Biochemist: What surface does this nanobody cover on its target, an NlpC/P60 domain-containing protein from a marine sediment metagenome?

The target sequence is: MPNPLTDILRRNNIANEFVDYVKKWIGTPYTWAGDDFSSLDCSGLMMEGFKGIGEFDDAEDYSANGLYKLFKARKCVEPKKPYMGCLVFWLNKKGKAVHVAVMKDNHLLIHAAGGGQLTETIEDARRNNAYVKQRSLEKVAACRKRRYQQIYKIVDPFLIKKK

The starting binder is: QVQLQESGGGLVQAGGSLRLSCAASGTTFSINVNGWYRQAPGKEREFVATIDFSDITTYADSVKGRFTISRDNAKNTVYLQMNSLKPEDTAVYYCAVVTGVLSYGTKGKLYWGQGTQVTVSS

The predicted pose of the binder on its target:
């Protein structure tokens, strides 16, 4: 039987590598390239992180909702409080995940935000403030709840629930 | 330098209760994952309970319903409340903590206490 505390140490190494890869994108402009710009922009950053650590092959591409469903199906841990490497998914009223971020620590997240249909070039991205950002989870959550009536859920993609 | 100090062990009759405490210095428990393990003579050390950053708890099947792990962040202390004790619960109980997993760039590390003896007489 795996030791639960040593599982967390192993998870910590993988999560650090994931965040290390994702944080290198901070400040990078990006363009809208999908049918759900917020999900594709934000999930694209997560997919680059997962591919960077070798968790998915280059052909795989998941939306925010696709990742949410995948990790739920894998029985990943769903913490009530965030920590480094957790993903935070914002759900609309239908329960569909429409935005995703990764936690750098228990307070700050990294996400791709600010893009939209009008963000088709790098110049558009800079003009529209569409780039990879580091932000307070509390502030992003308050904004999305107020503006879009969205709630968030936390998933640790690197830990599986014990039975 | 993380230091763990366990207390609350001792001799108790079957059916009784004990509360183990683990106080820490050099780390803050609210940002760590804490656990209790036990080792009976001639057996391997086994998992008893954990509590994570989100206060999610996990228990070994043999203690579920009888033992409760908790954390008092103000006192920087983790507890194991042991009820309905059985002779099979006789063991040295170890407090453990995994640190350095909350924030990017910190290498996680596992620390153990010295252990406290719990003896349950029939």
């Amino acid at each position: 039987m795996p030791n639960p505390l040593t599982d967390i140490l192993r998870r910590n190494n993988i999560a650090n590598e994931f965040v290390d890869y994702v944080k290198k994108w901070i400040g990078t402009p990006y363009t809208w390239a999908g049918d759900d710009f917020s999900s594709l922009d934000c999930s694209g950053l997560m997919m680059e992180g997962f591919k960077g650590i070798g968790e998915f092959d280059d052909a795989e591409d998941y939306s925010a909702n696709g990742l949410y469903k995948l990790f739920k199906a894998r029985k990943c841990v769903e913490p009530k409080k965030p920590y480094m490497g957790c993903l935070v998914f914002w759900l609309n009223k239908k329960g569909k995940a429409v935005h995703v971020a990764v936690m750098k620590d228990n307070h700050l997240l990294i996400h791709a935000a600010g893009g939209g249909q009008l963000t088709e070039t790098i110049e558009d991205a800079r003009r529209n403030n569409a780039y990879v950002k580091q932000r307070s989870l509390e502030k992003v959550a308050a904004c999305r709840k107020r503006r879009y009536q969205q709630i968030y859920k936390i998933v640790d993609p690197f830990l599986i629930k014990k039975k | 330098q993380v230091q763990l100090q366990e207390s609350g062990g001792g001799l108790v009759q079957a059916g009784g209760s004990l509360r183990l405490s683990c106080a820490a210095s050099g780390t803050t428990f609210s940002i760590n994952v804490n656990g209790w393990y036990r080792q009976a003579p001639g057996k391997e050390r086994e998992f008893v309970a954990t509590i994570d950053f989100s206060d999610i708890t996990t228990y070994a099947d043999s203690v579920k319903g009888r033992f409760t792990i908790s954390r008092d962040n103000a006192k920087n202390t983790v507890y194991l409340q042991m009820n309905s004790l059985k002779p099979e619960d006789t063991a040295v109980y170890y407090c453990a903590v995994v640190t350095g997993v909350l924030s990017y760039g910190t290498k996680g590390k596992l620390y153990w206490g010295q252990g406290t003896q719990v003896t349950v007489s029939s």

Structural biologist: It covers the target's N-terminal helices and neighboring loops. Target Leu5 nestles among binder Val33, Tyr37, Thr50, Val98 and Leu110. The binder's CDR2 loop meets target Lys81 and Tyr83, while CDR3 runs past target Asn12, Asn16 and Met84. Numbering is sequential along each chain, with no antibody scheme. All structures and binding changes here are computed from predicted interfaces rather than measured.

Biochemist: How does a variant with V33I, T50S and F53N fare?

Structural biologist: It scores far below the starting binder, which remains the working design. Originally, binder Val33 lies against target Leu5 and Ile8, Thr50 against target Pro4 and Leu5, and Phe53 against target Tyr83. The substitutions may disrupt this hydrophobic fit, but the variant cannot be placed reliably, so its contacts are unknown.

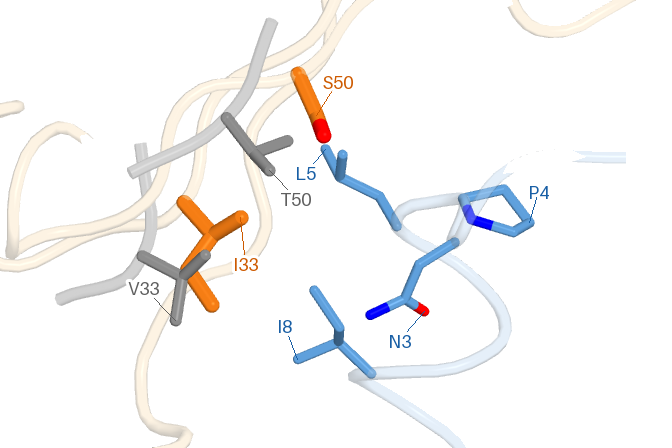
V33I and T50S appear near target Pro4, Leu5 and Ile8, with old side chains gray, new ones orange and target residues blue. Each close-up shows one of several predicted models, with close polar atoms joined by dashes; the text counts only contacts that most of the models share.

Biochemist: What about G35P, Y104N and L110T?

Structural biologist: That variant is far inferior by the score. Binder Tyr104 normally rests against target Val19, Asp20, Lys23 and Lys104, hydrogen-bonding to Asp20. Binder Leu110 covers target Leu5, which Gly35 grazes. No dependable structure emerges, but smaller polar residues probably sacrifice packing, and proline could distort the strand.

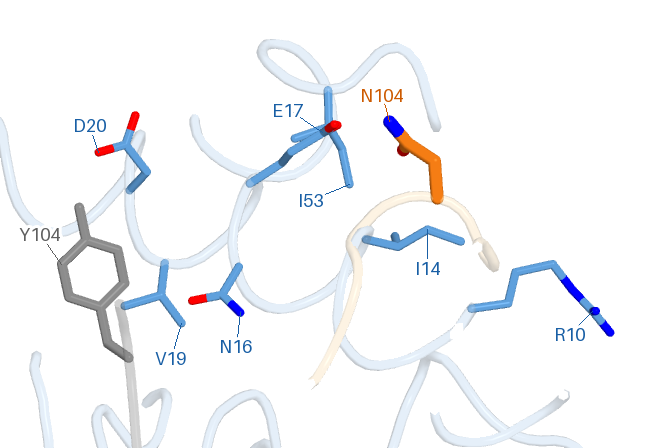
Y104N is shown near target Asn16, Val19 and Asp20, with the variant laid onto the earlier design's pose.

Biochemist: And I56F with L102Y?

Structural biologist: The score is about level, so neither is kept. Binder position 56 loses its faint contact with target Lys80. Binder Tyr102 retains target Tyr83 and gains Ile8 and a backbone hydrogen bond to Asn12, but gives up Asn106 and the backbone bond with Met84. Binder Tyr104 also loses target Lys104. Gains and losses plausibly cancel.

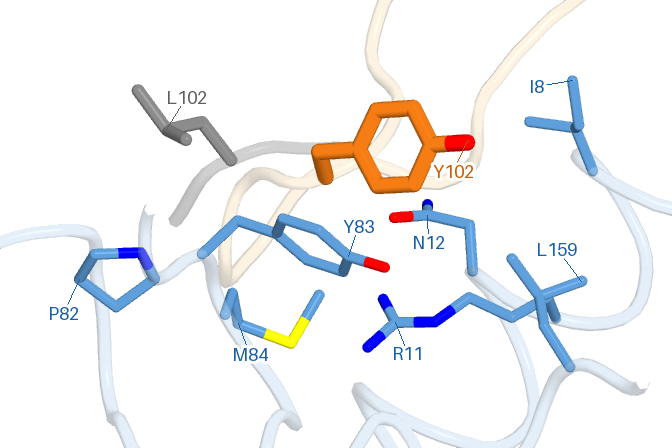
L102Y is shown with target Ile8, Asn12, Tyr83 and Met84.

Biochemist: What do S54R and K107R do?

Structural biologist: They are expected to reduce affinity and are dropped. Binder Ser54 contacts target Lys81 and hydrogen-bonds to its backbone, whereas Arg54 only brushes target Pro79. Binder Arg107 gains a salt bridge to target Glu17, apparently too little compensation. A long, positive side chain may be unwelcome beside target Lys80 and Lys81.

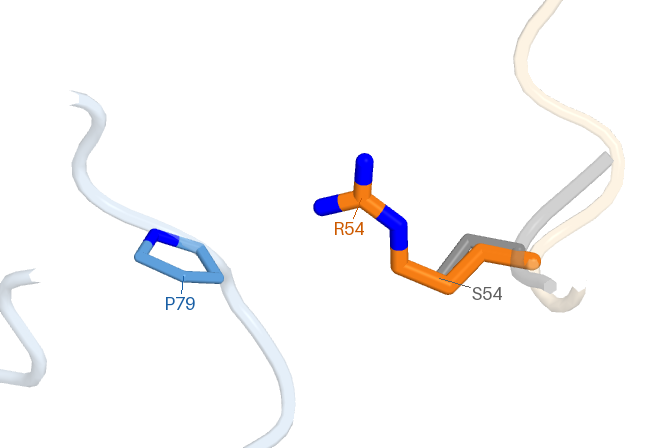
S54R is shown near target Pro79, with the old binder laid onto the new pose.

Biochemist: How about F53L with L102F?

Structural biologist: Predicted affinity is essentially unchanged, and the working design stays. Binder Leu53 loses the contact with target Tyr83. Binder Phe102 reaches target Ile8, Arg11, Tyr83 and Leu159 and keeps the backbone bond with Met84, although binder Tyr104 loses its backbone bond with target Lys104. The broader packing may merely offset those losses.

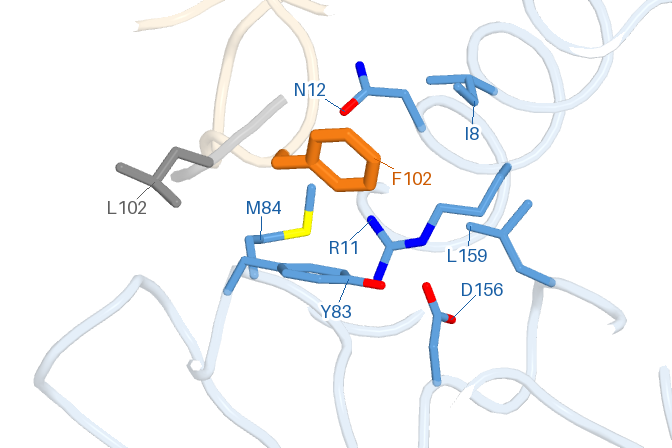
L102F is shown among target Ile8, Arg11, Tyr83, Met84 and Leu159.

Biochemist: What happens with G100L and L110Y?

Structural biologist: The variant scores below the working design. Beforehand, binder Gly100 skims target Asn12 and binder Leu110 sits against target Leu5. Both substitutions add bulk, so crowding is possible, but the new arrangement is too uncertain to show it.

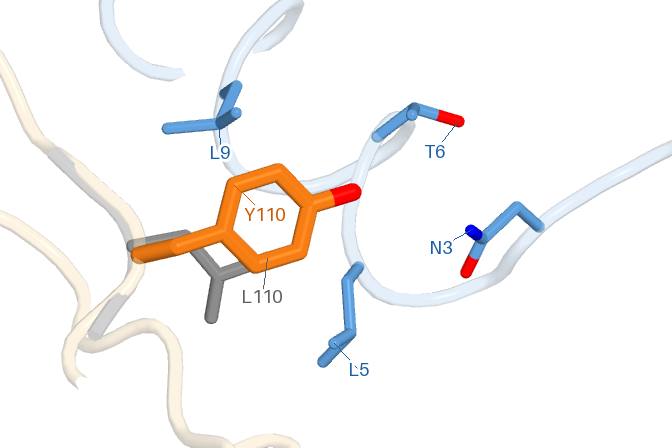
L110Y is shown beside target Asn3, Leu5, Thr6 and Leu9.

Biochemist: And G35V, G108E and L110N together?

Structural biologist: A large drop in affinity is expected. Binder Gly35 lies at the fringe of target Leu5, and Gly108 near target Leu9 and Asn12. Side chains may not fit there, and binder Asn110 would be a polar partner for Leu5. With no trustworthy structure, these remain inferences.

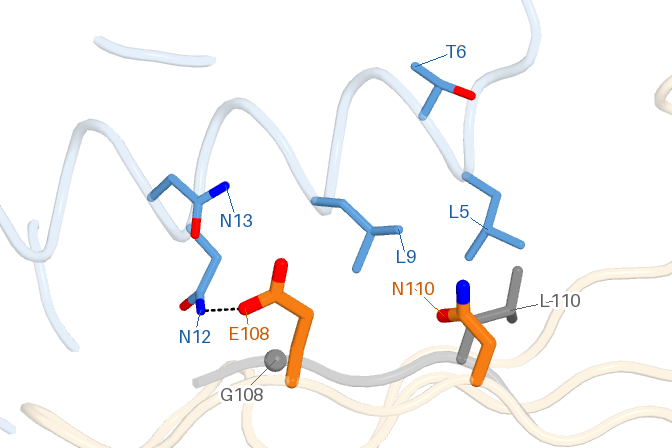
G108E and L110N are shown with target Leu5, Leu9, Asn12 and Asn13.

Biochemist: Where does Y104E with L110M land?

Structural biologist: It scores far below the working design, and its placement is unresolved. Glutamate removes the binder's aromatic ring and could put a negative charge beside target Asp20. Methionine keeps binder position 110 hydrophobic, but its effect cannot be separated.

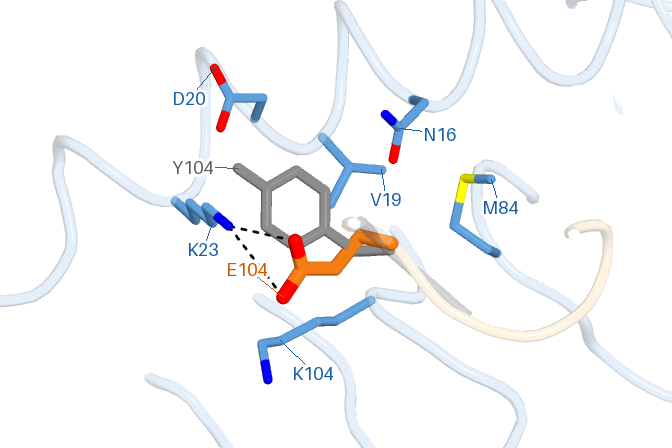
Y104E is shown with target Val19, Asp20, Lys23 and Lys104.

Biochemist: What of V101K, Y104T and T106N?

Structural biologist: By the score, that variant is far inferior. In the working design, binder Val101 contacts target Asn12, and the backbone of binder Thr106 bonds to target Asn12 and Asn16. The new contacts are uncertain, though losing the Tyr104 ring is again a plausible cause.

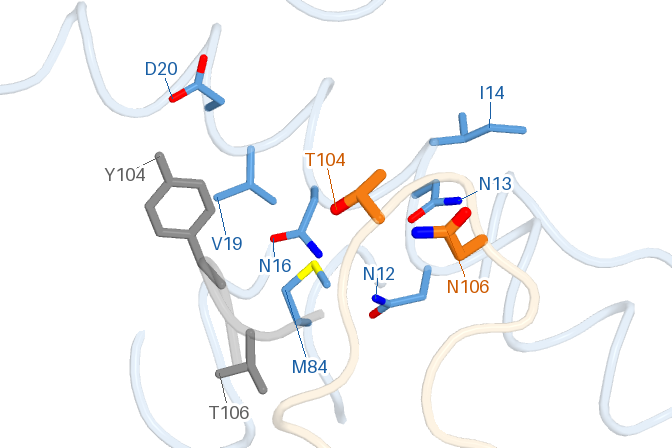
Y104T and T106N are shown near target Asn12, Asn16 and Asp20, with the variant laid onto the earlier design's pose.

Biochemist: How do V97L, Y104W and K109Q compare?

Structural biologist: They score about the same as the working design and are not adopted. Binder Trp104 lacks tyrosine's hydrogen bond to target Asp20 but covers the same residues plus Asn16, suggesting that an aromatic surface matters more than the hydroxyl. Binder positions 97 and 109 stay peripheral. Elsewhere, binder Tyr37 loses target Asn3, and binder Phe47 shifts from target Pro4 to Pro2.

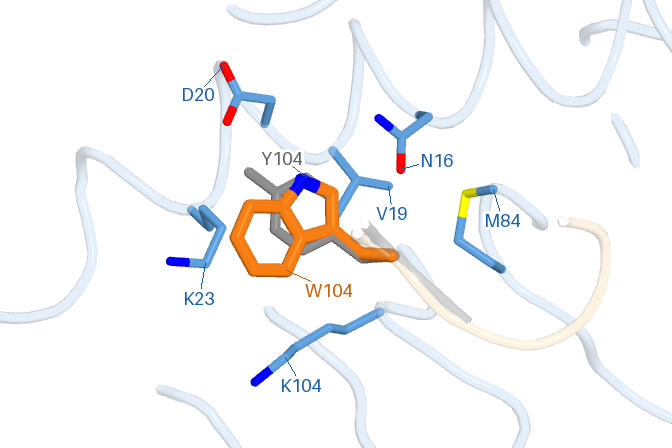
Y104W is shown with target Asn16, Val19, Asp20, Lys23 and Lys104.

Biochemist: What follows from F53L, S103L and G105A?

Structural biologist: They are expected to reduce affinity sharply. Originally, binder Ser103 lightly meets target Asn16, Met84, Lys104 and Asp105, while the backbone of binder Gly105 bonds to target Asn16. F53L also occurs in a variant with an unchanged score, so suspicion falls on this CDR3 stretch, which may need small residues. No reliable structure confirms that.

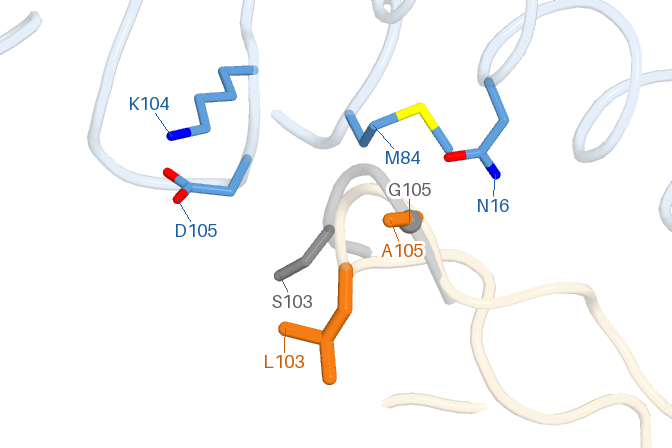
S103L and G105A are shown near target Asn16, Met84, Lys104 and Asp105.

Biochemist: And I56L, L102T and G105F?

Structural biologist: This variant scores far below the working design, with no settled binding geometry. Threonine may not reach target Tyr83 and Asn106 as binder Leu102 does. Replacing binder Gly105 could also crowd the loop or disfavor a backbone shape that glycine allows.

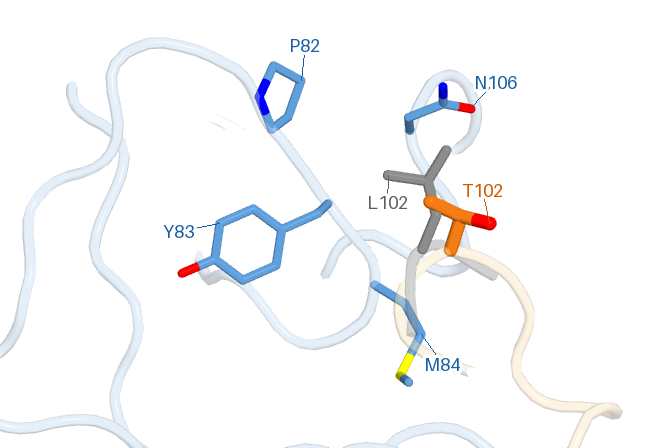
L102T is shown with target Pro82, Tyr83, Met84 and Asn106.

Biochemist: What do S54D and I56D do?

Structural biologist: The pair is superior by the score, and this variant becomes the working design. Binder Asp54 stays against target Lys81, exchanging serine's hydrogen bond for a salt bridge. Binder Asp56 has no stable contact, but negative charge plausibly suits this lysine-bearing loop, consistent with the S54R variant. Elsewhere, binder Thr99 gains a backbone bond to target Asn12, and binder Val101 gains target Tyr83 and a backbone bond with Met84, while binder Leu102 loses target Asn106.

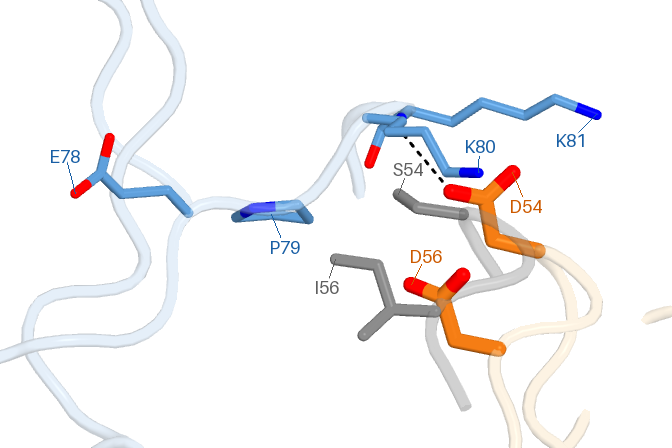
S54D and I56D are shown beside target Glu78, Pro79, Lys80 and Lys81.

Biochemist: From there, what about F29L, F53Y and V101L?

Structural biologist: The variant scores far above the working design and replaces it. Binder Tyr53 keeps target Tyr83 and adds Lys81, through packing and a hydrogen bond from its own backbone. The longer binder Leu101 spans target Asn12 and Tyr83, while Leu29 makes no lasting contact. Binder Asp54 trades its salt bridge for a bond to the backbone of target Lys80, and binder Leu102 regains target Asn106. Fuller packing around Tyr83 may explain the gain, but no substitution is isolated.

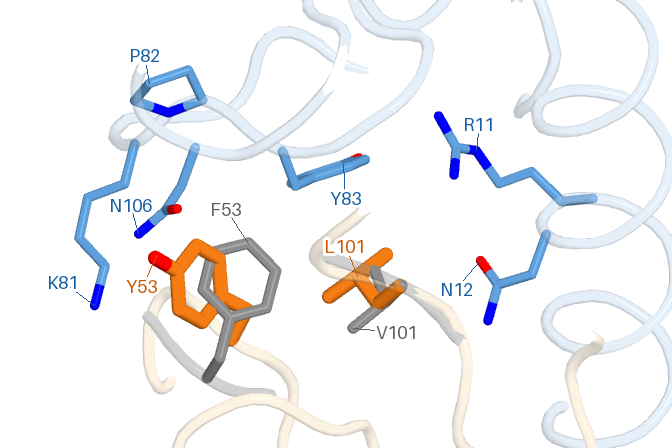
V101L and F53Y are shown with target Asn12, Lys81, Tyr83 and Asn106.

Biochemist: How do I31N, T58E and T106E fare?

Structural biologist: They are expected to enhance affinity and are carried forward. Binder position 31 has no stable contact either way, and Glu58 only grazes target Lys162. Binder Thr106 by now just brushes target Asn16, as does Glu106. These contacts do not explain the improvement.

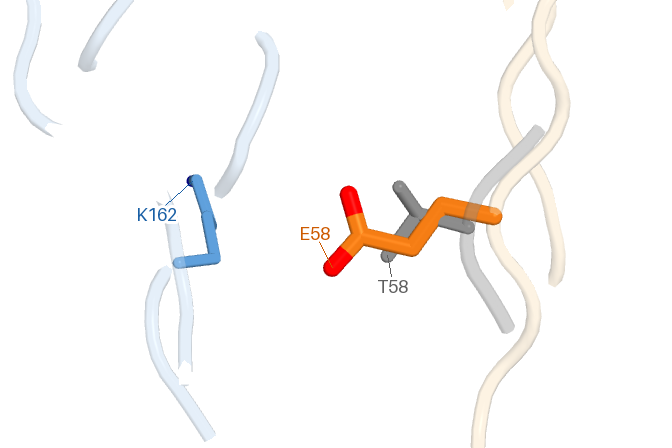
T58E is shown near target Lys162.

Biochemist: Which design is best overall?

Structural biologist: That one, which scores far above the start and carries F29L, I31N, F53Y, S54D, I56D, T58E, V101L and T106E.

Its sequence is: QVQLQESGGGLVQAGGSLRLSCAASGTTLSNNVNGWYRQAPGKEREFVATIDYDDDTEYADSVKGRFTISRDNAKNTVYLQMNSLKPEDTAVYYCAVVTGLLSYGEKGKLYWGQGTQVTVSS

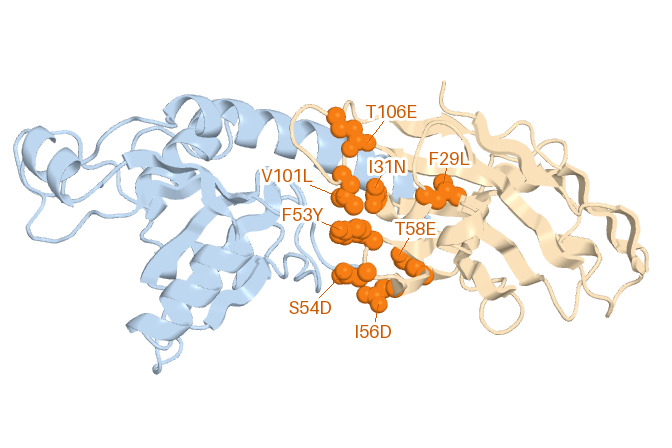
The whole final complex is shown with the target pale blue, the binder pale orange and side chains that differ from the start as orange spheres.

Biochemist: So what does this target want from a binder?

Structural biologist: The predictions favor a largely hydrophobic cradle for target Leu5, built from binder Val33, Tyr37, Thr50, Val98 and Leu110, with Phe47 against target Pro4. In CDR3, they favor a large aromatic residue at 104 and hydrophobic residues at 101 and 102, with backbone bonds to target Asn12, Asn16, Met84 and Lys104. In CDR2, they favor an aromatic residue at 53 beside target Tyr83, and acidic residues at 54 and 56. In the confidently modelled final complex, binder Tyr53 also hydrogen-bonds to target Asn106, and binder Asp56 forms a salt bridge with target Lys80.

On the binder, the predictions argue against small or acidic residues at 104, arginine at 54, and replacing Leu110 or the glycines at 35, 100, 105 and 108. Every variant combines substitutions, so each of these preferences is an inference.